User: What is the target?

Advisor: It is an ANTAR domain-containing protein from Streptomyces, possibly just one domain of it. The binder is a nanobody.

User: Here are the sequences.

Target: MTDDHVHAIQSLAHELARAGDAGAAARNALTSTVDLAKNGEPDTATDDLCHVIAWFRIELTTAQRAELSRLARALGVDDLVDEAGRPTPTWPHRDEPTPGLDTGSI

Starting nanobody: QVQLVESGGGLVQPGGSLRLSCVDSRSTSRITFVNWYRQAPGKERELVAALFASGIALYADSVKGRFTISRDNAKNTVYLQMRDLKPEDTAVYYCNLRHLGGREFAPWGQGTQVTVSS

A model of the two together, with the target as the first chain:
């Protein structure tokens, strides 16, 4: 993992934390994600970042989706993003079917 | 075959406590993201708790303050400590574990039944 990936994660997380509807819990989770990246775990940090975005339903710009896709591919977690660069959550959303699981099957 | 086993459920009175466990015997890689779901009869699956690789724990509002998610990496085991249980917590509880690079994301286990009744 390179310092360039850590910087990209930090920049993206900082942009998301500045979003107008980001709450304290979302900002705290984004800060912890950056700490992982700075501690030599940018792949783990990108994994967490995708889940933070999905949990808090953070809207991404086109540029942010492209950057998340780039990071996810580079760091081996591209299974967590779709073709549009949006995180594909591994848990049910309140109003959406469980991704990757058959409805009514567990 | 992937083997993800939930345990620790049972019948308990309102106000009681249970600790659920979840074990994945196949994995040798680091667990990054952990979650627990539940499903009551006639209801959709509900995400109950998540534990991020960073150590951040997040909870559904309905269980916040009563449930605690944790993991023991030495035992490759995840826990859901449930306190102050209510009849509304009655459900089958499932865990889901993600490993880094996780193209073999474990399918749902069989779950463990929690029944809260007087």
């Amino acid at each position: 993992m390179t310092d360039d990936h850590v910087h990209a994660i930090q920049s993206l997380a900082h942009e998301l934390a500045r979003a107008g509807d980001a709450g304290a819990a979302a900002r705290n989770a984004l800060t912890s994600t950056v700490d992982l990246a700075k501690n030599g775990e940018p792949d783990t940090a990108t994994d967490d970042l995708c889940h933070v975005i999905a949990w808090f339903r953070i809207e991404l710009t086109t540029a942010q989706r492209a950057e998340l896709s780039r990071l996810a591919r580079a760091l081996g977690v591209d299974d967590l993003v779709d073709e549009a660069g949006r995180p594909t959550p591994t848990w049910p959303h309140r109003d959406e079917p469980t991704p990757g699981l058959d409805t009514g099957s567990i | 075959q992937v083997q993800l086993v939930e345990s620790g459920g049972g019948l308990v009175q309102p106000g009681g406590s249970l600790r659920l466990s979840c074990v994945d015997s196949r994995s040798t890689s680091r667990i990054t993201f952990v979650n627990w779901y539940r499903q009551a009869p006639g209801k959709e699956r509900e995400l109950v708790a998540a534990l991020f690789a960073s150590g951040i724990a997040l909870y559904a509002d309905s269980v916040k303050g009563r449930f605690t998610i944790s993991r023991d990496n030495a035992k490759n085991t995840v826990y859901l400590q449930m306190r102050d249980l209510k009849p509304e917590d009655t459900a089958v509880y499932y865990c889901n574990l993600r490993h880094l690079g996780g193209r073999e994301f474990a399918p749902w286990g069989q779950g463990t039944q929690v029944t809260v009744s007087s």

Where do they meet?

Advisor: The site is a helical surface with neighboring loops, where target H51, W55, F56 and W91 lie beside acidic E41, D43, D47, D48 and D79. All three CDRs and some framework residues reach it. Numbering is sequential along each chain, with no antibody scheme. The structures and the effects of substitutions are all computed predictions, not measurements.

User: With the starting nanobody as the baseline, how does F33T/L100K fare?

Advisor: Binder F33, in CDR1, rests against target H51 and W91, and L100, in CDR3, against target D43. The candidate ranks about level, so the baseline stays. The binder repositions, T33 hydrogen-bonds to target H51 but loses W91, and K100 forms salt bridges with target E41 and D43. These polar gains may offset the missing ring.

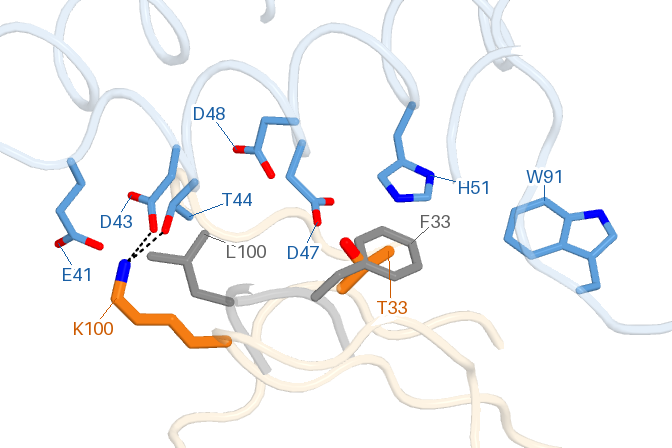
F33T/L100K near target E41, D43, H51 and W91, with old side chains gray, new ones orange and target residues blue. Here and below, any dashes link polar atoms that lie close in one sampled model; the description keeps to bonds found in a majority of the models.

User: What about F33Q alone?

Advisor: Replacing the ring that meets target H51 and W91 ranks lower. Glutamine reaches only H51, so the lost aromatic contact is a likely cost.

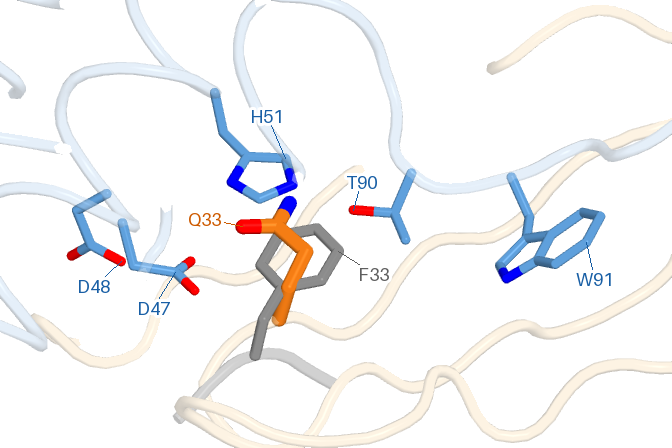
F33Q with target H51 and W91.

User: And F33L/F52N?

Advisor: Alongside F33, this changes CDR2's F52, which covers target D48, H51 and V52. The candidate ranks far lower. L33 keeps only target W91, N52 hydrogen-bonds to target D48, and the binder moves, losing A53's backbone bond to D48. Removing both rings probably strips too much nonpolar surface.

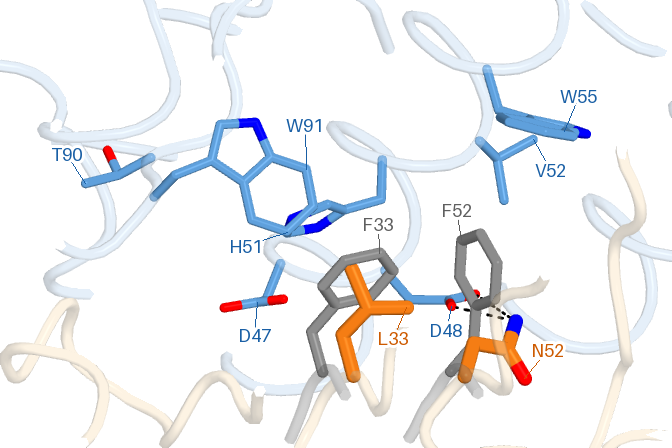
F33L/F52N with target D48, H51, V52 and W91.

User: How does F33N do?

Advisor: Again the ring against target H51 and W91 goes, and the result is a lower rank. In an altered pose, asparagine hydrogen-bonds to H51, which apparently does not make up for losing W91.

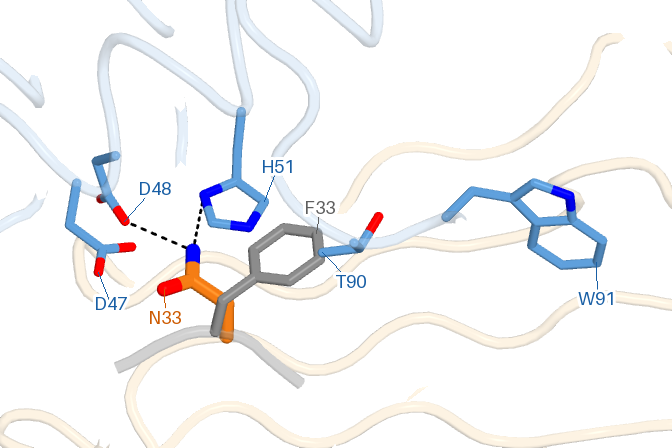
F33N with target H51 and W91.

User: What happens with I56V?

Advisor: Binder I56, in CDR2, leans on target A29 and S32. This candidate ranks higher and becomes the baseline. Valine keeps only A29, and binder S54 loses a hydrogen bond to target D48. Those losses don't explain the gain, though a smaller side chain may let CDR2 settle better against the helix.

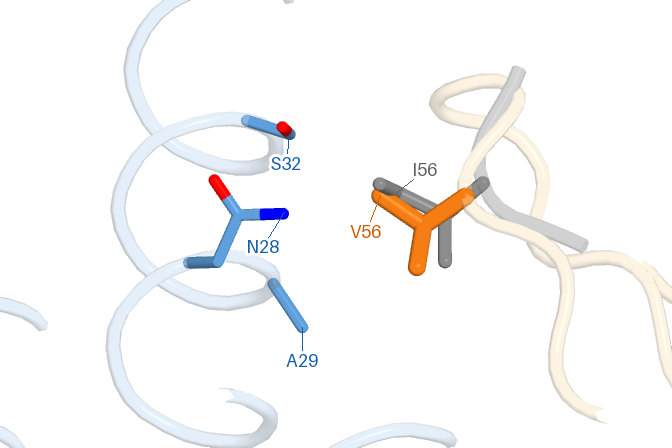
I56V with target A29 and S32.

User: What does F33Y/S54Y/R98W/G102Y do?

Advisor: In this baseline, F33 meets target H51, W55 and W91, and S54 meets target S32, L36 and D48. In CDR3, R98 forms salt bridges with target D47 and D79, while G102 grazes D79. The candidate ranks far lower, with no reliable placement on the target. So much added bulk may not fit, but no single substitution can be blamed.

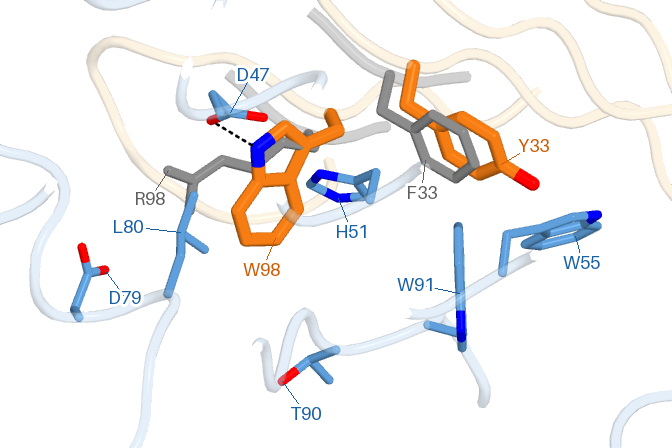
R98W and F33Y with target D47, H51, W55, D79 and W91.

User: And F33L by itself?

Advisor: It replaces the ring among target H51, W55 and W91, and ranks lower. Leucine keeps H51 and W91, but both it and binder F52 lose target W55. A branched side chain seems to fill this aromatic patch less well than a flat ring.

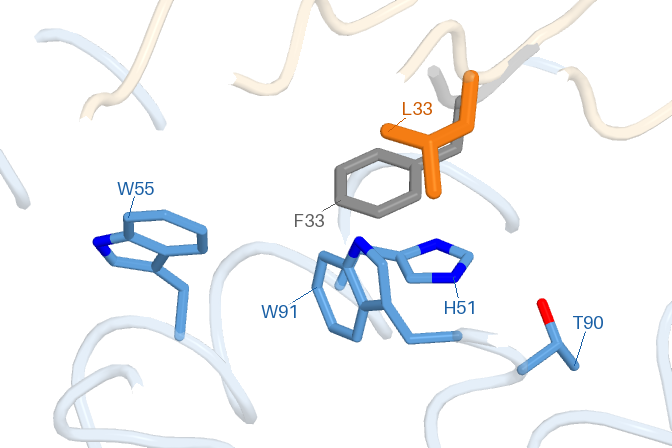
F33L with target H51, W55 and W91.

User: What about F33N now that V56 is present?

Advisor: Giving up that same ring against target H51, W55 and W91 ranks lower here too. The binder adjusts, and N33 touches only H51, probably leaving the tryptophans less well covered.

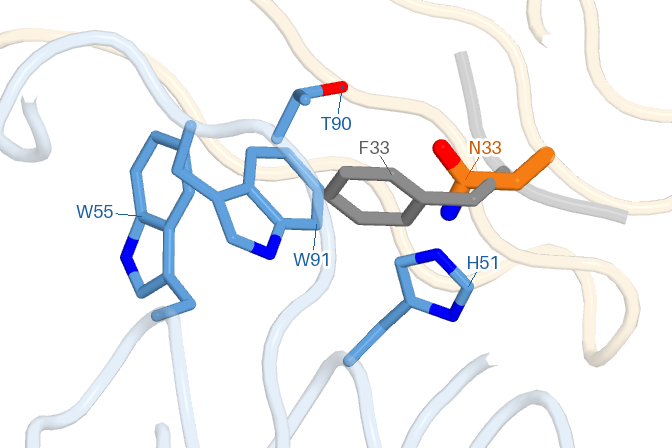
F33N with target H51, W55 and W91.

User: How about S54N/L100M?

Advisor: Binder S54 sits by target S32 and L36, its backbone bonded to D48, and L100 touches target D43. The pair ranks far lower. In a changed pose, N54 adds hydrogen bonds to target A29, T33 and D48, and M100 also reaches target T44, D47 and V77. The contacts don't account for the drop, and show that touching more need not help.

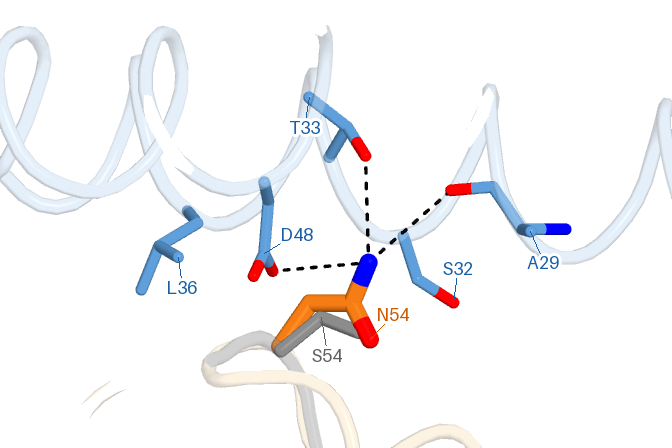
S54N with target A29, S32, T33, L36 and D48.

User: What does R30S change?

Advisor: Binder R30, in CDR1, forms a salt bridge with target E41. With serine, the design ranks lower. S30 finds no lasting partner and the binder moves, suggesting that a long, positive side chain helps hold this acidic edge.

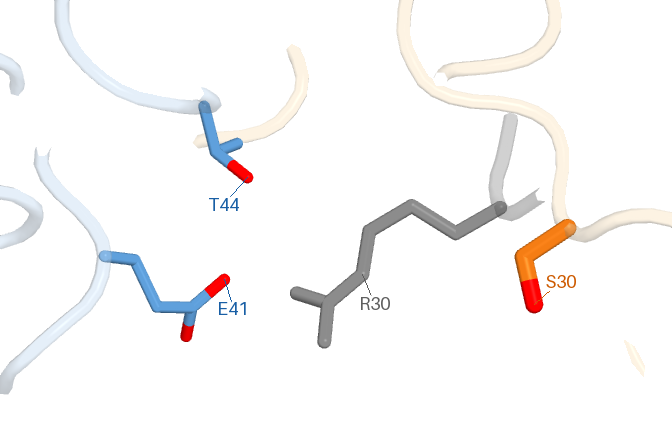
R30S with target E41 and T44.

User: And V56Q/R103F?

Advisor: Binder V56 contacts target A29, while R103, in CDR3, only brushes target D79. This candidate ranks below the baseline. Q56 hydrogen-bonds to the backbone of target A25 and A29, and F103 makes no consistent contact. A bulkier residue at 56 or an unpartnered ring at 103 could be the cost.

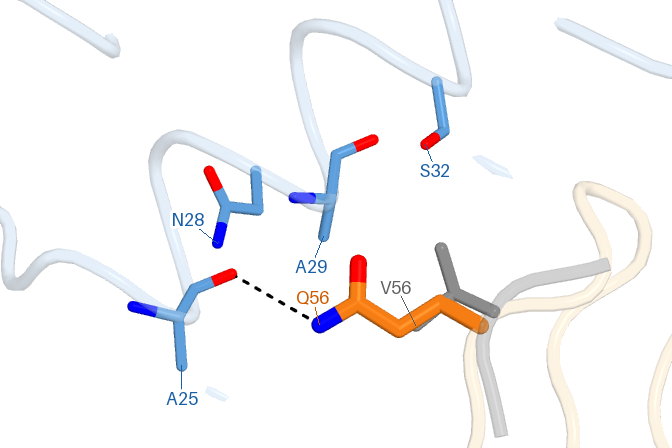
V56Q with target A25 and A29.

User: What about L100F/R103S?

Advisor: Binder L100 lies against target D43, and R103 skims target D79. Together the substitutions rank higher, giving a new baseline. F100 adds target V77, S103 remains marginal, and binder R30 switches its salt bridge from target E41 to D43. The added nonpolar contact may help, as may shedding a little-used arginine.

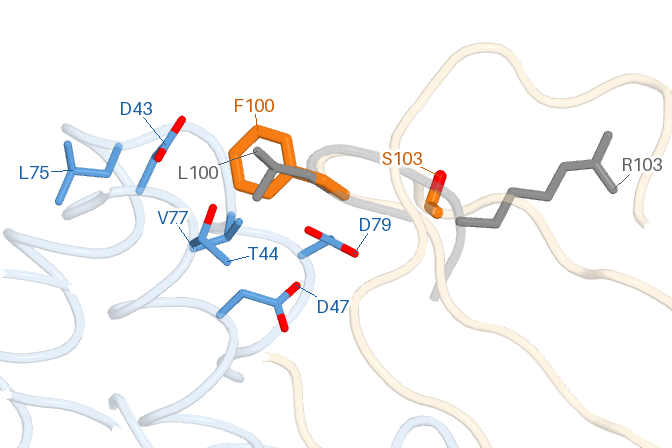
L100F/R103S with target D43, V77 and D79.

User: How does R98P/G101N/G102P/S103T fare?

Advisor: Binder R98 pairs with target D47 and D79 and touches H51, L80 and T90. The other positions only graze target G76 or D79. The candidate ranks far lower. P98 meets target W91, the rest make little contact, and the repositioned binder loses R30's bonds to target D43 and T44. Adding prolines while removing flexible glycines may distort CDR3.

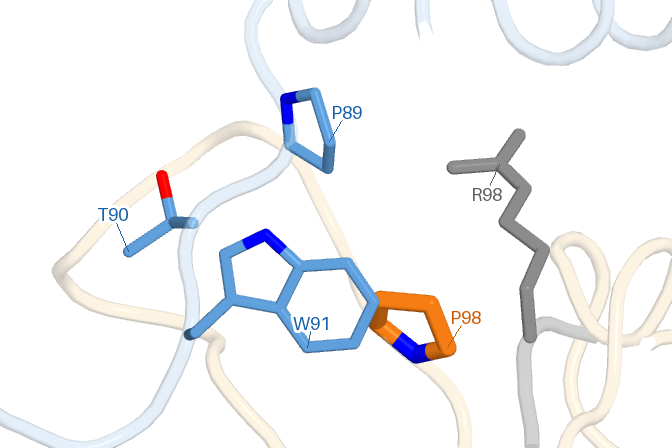
R98P with target P89, T90 and W91, the old binder laid onto the new pose.

User: And R30K/L58E?

Advisor: Binder R30 bonds to target D43 and T44, and L58, in CDR2, rests on target W55 and F56. The ranking is lower. The binder moves, with K30 bonding to target E41 and T44 and E58 still against both rings. A negative charge probably suits that nonpolar spot poorly, though the lysine may contribute.

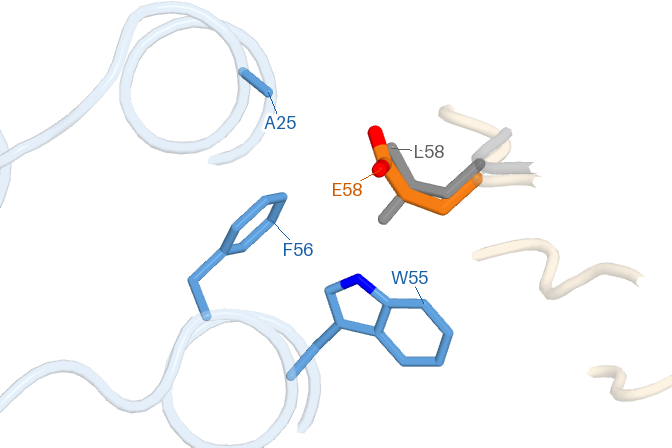
L58E with target W55 and F56.

User: What happens with V34A/L58Q/R98V/F105P?

Advisor: Binder V34 in CDR1 and F105 in CDR3 have no steady partners in this baseline. L58 touches target W55 and F56, and R98 holds its salt bridges to target D47 and D79. The candidate ranks higher and becomes the baseline. A34 stays out of contact, Q58 keeps W55, and V98 touches only target H51. P105 lies along target T90, W91 and P92, while binder framework Y37 and D61 gain target H93 and P99, respectively. A closer fit to this loop plausibly outweighs the lost salt bridges, though no substitution is isolated.

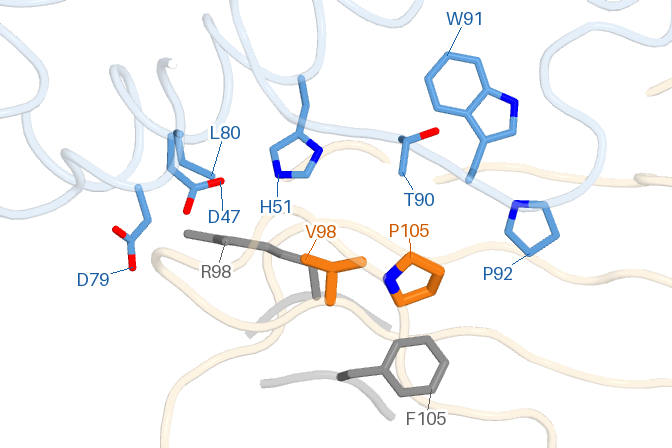
R98V and F105P with target D47, H51, D79, T90, W91 and P92.

User: What about R30T/F33S?

Advisor: Binder R30 bonds to target D43 and T44, and F33 meets target H51, W55 and W91. This ranks far lower, and no dependable pose emerges. Both positions suffered when changed singly, so the losses probably compound.

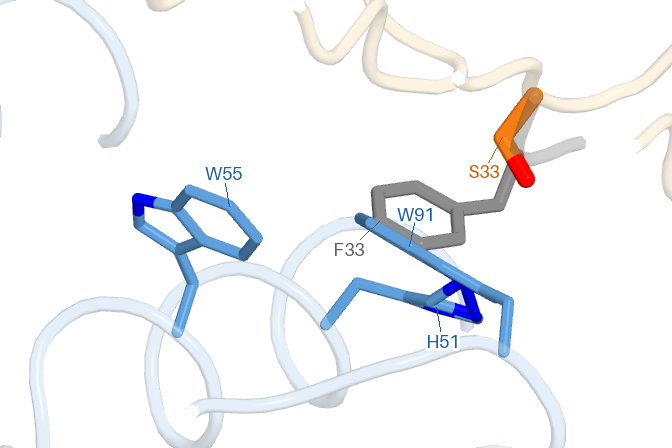
F33S with target H51, W55 and W91.

User: And A50I/F52V/Q58R/Y59L?

Advisor: All lie in CDR2. A50 and Q58 touch target W55, F52 spans target H51, V52, W55 and F56, and Y59 brushes target G100 and L101. The candidate falls far lower in rank, without a credible docked position. Crowding W55 or removing the F52 ring could be responsible.

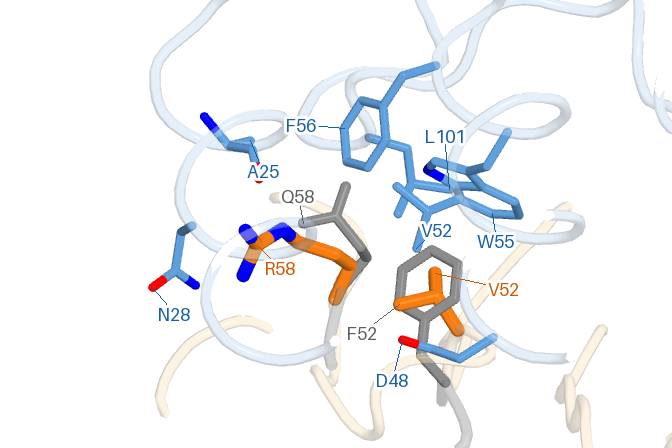
Q58R and F52V with target V52, W55 and F56, the variant laid onto the earlier design's pose.

User: How does F100L do?

Advisor: Binder F100 contacts target D43, T44, D47 and V77. Restoring leucine leaves the rank about unchanged, and the baseline stands. L100 keeps only D47, and binder R30 returns to target E41. The ring therefore seems dispensable in this background.

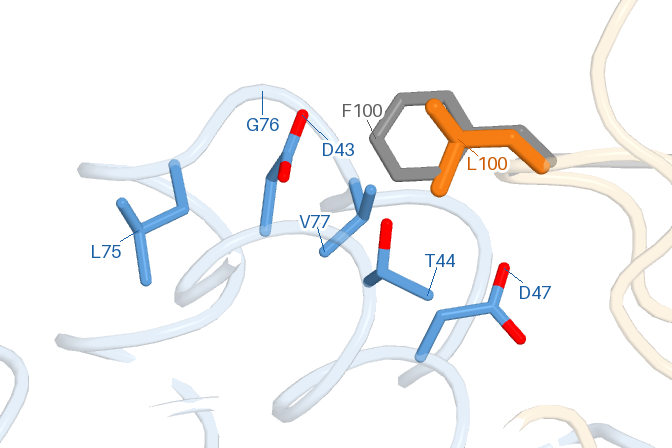
F100L with target D43, T44, D47 and V77.

User: Which design is best overall, and what does this target want?

Advisor: The best carries V34A/I56V/L58Q/R98V/L100F/R103S/F105P. It ranks far higher than the start, with a confidently predicted interface, though whether it really binds is unknown.

Final nanobody: QVQLVESGGGLVQPGGSLRLSCVDSRSTSRITFANWYRQAPGKERELVAALFASGVAQYADSVKGRFTISRDNAKNTVYLQMRDLKPEDTAVYYCNLVHFGGSEPAPWGQGTQVTVSS

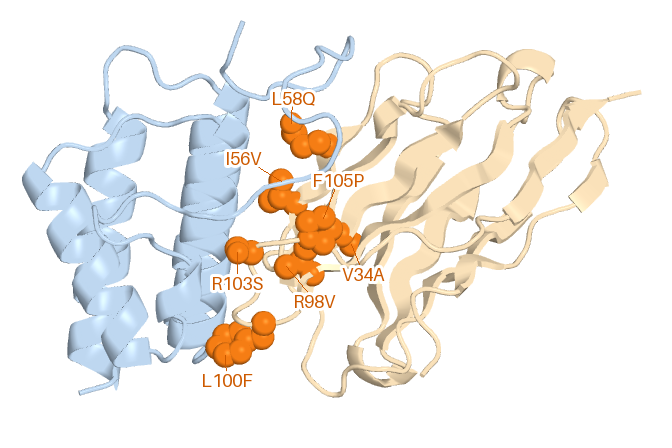
The final complex, with the target pale blue, the binder pale orange and side chains that differ from the start as orange spheres.

The predictions favor an aromatic center, with binder F33 against target H51, W55 and W91, and F52 against target H51, V52, W55 and F56. Every lone replacement of F33 ranks lower, and threonine breaks even only alongside L100K. F52 is changed only in combinations, so its case is less direct.

Around that center, they favor arginine at binder 30 for target E41 or D43, and a compact valine at 56 for target A29. Binder 100 accepts phenylalanine or leucine. Proline at 105 and serine at 103 follow the target's T88 to P92 loop in the final model, and valine at 98 shows that salt bridges there are optional, though these all arrive in combinations.

What to avoid is mainly shrinking the central rings or losing the positive charge at binder 30. On less direct evidence, the predictions also disfavor enlarging S54, placing a charge at 58 beside target W55, and putting prolines at 98 and 102 together.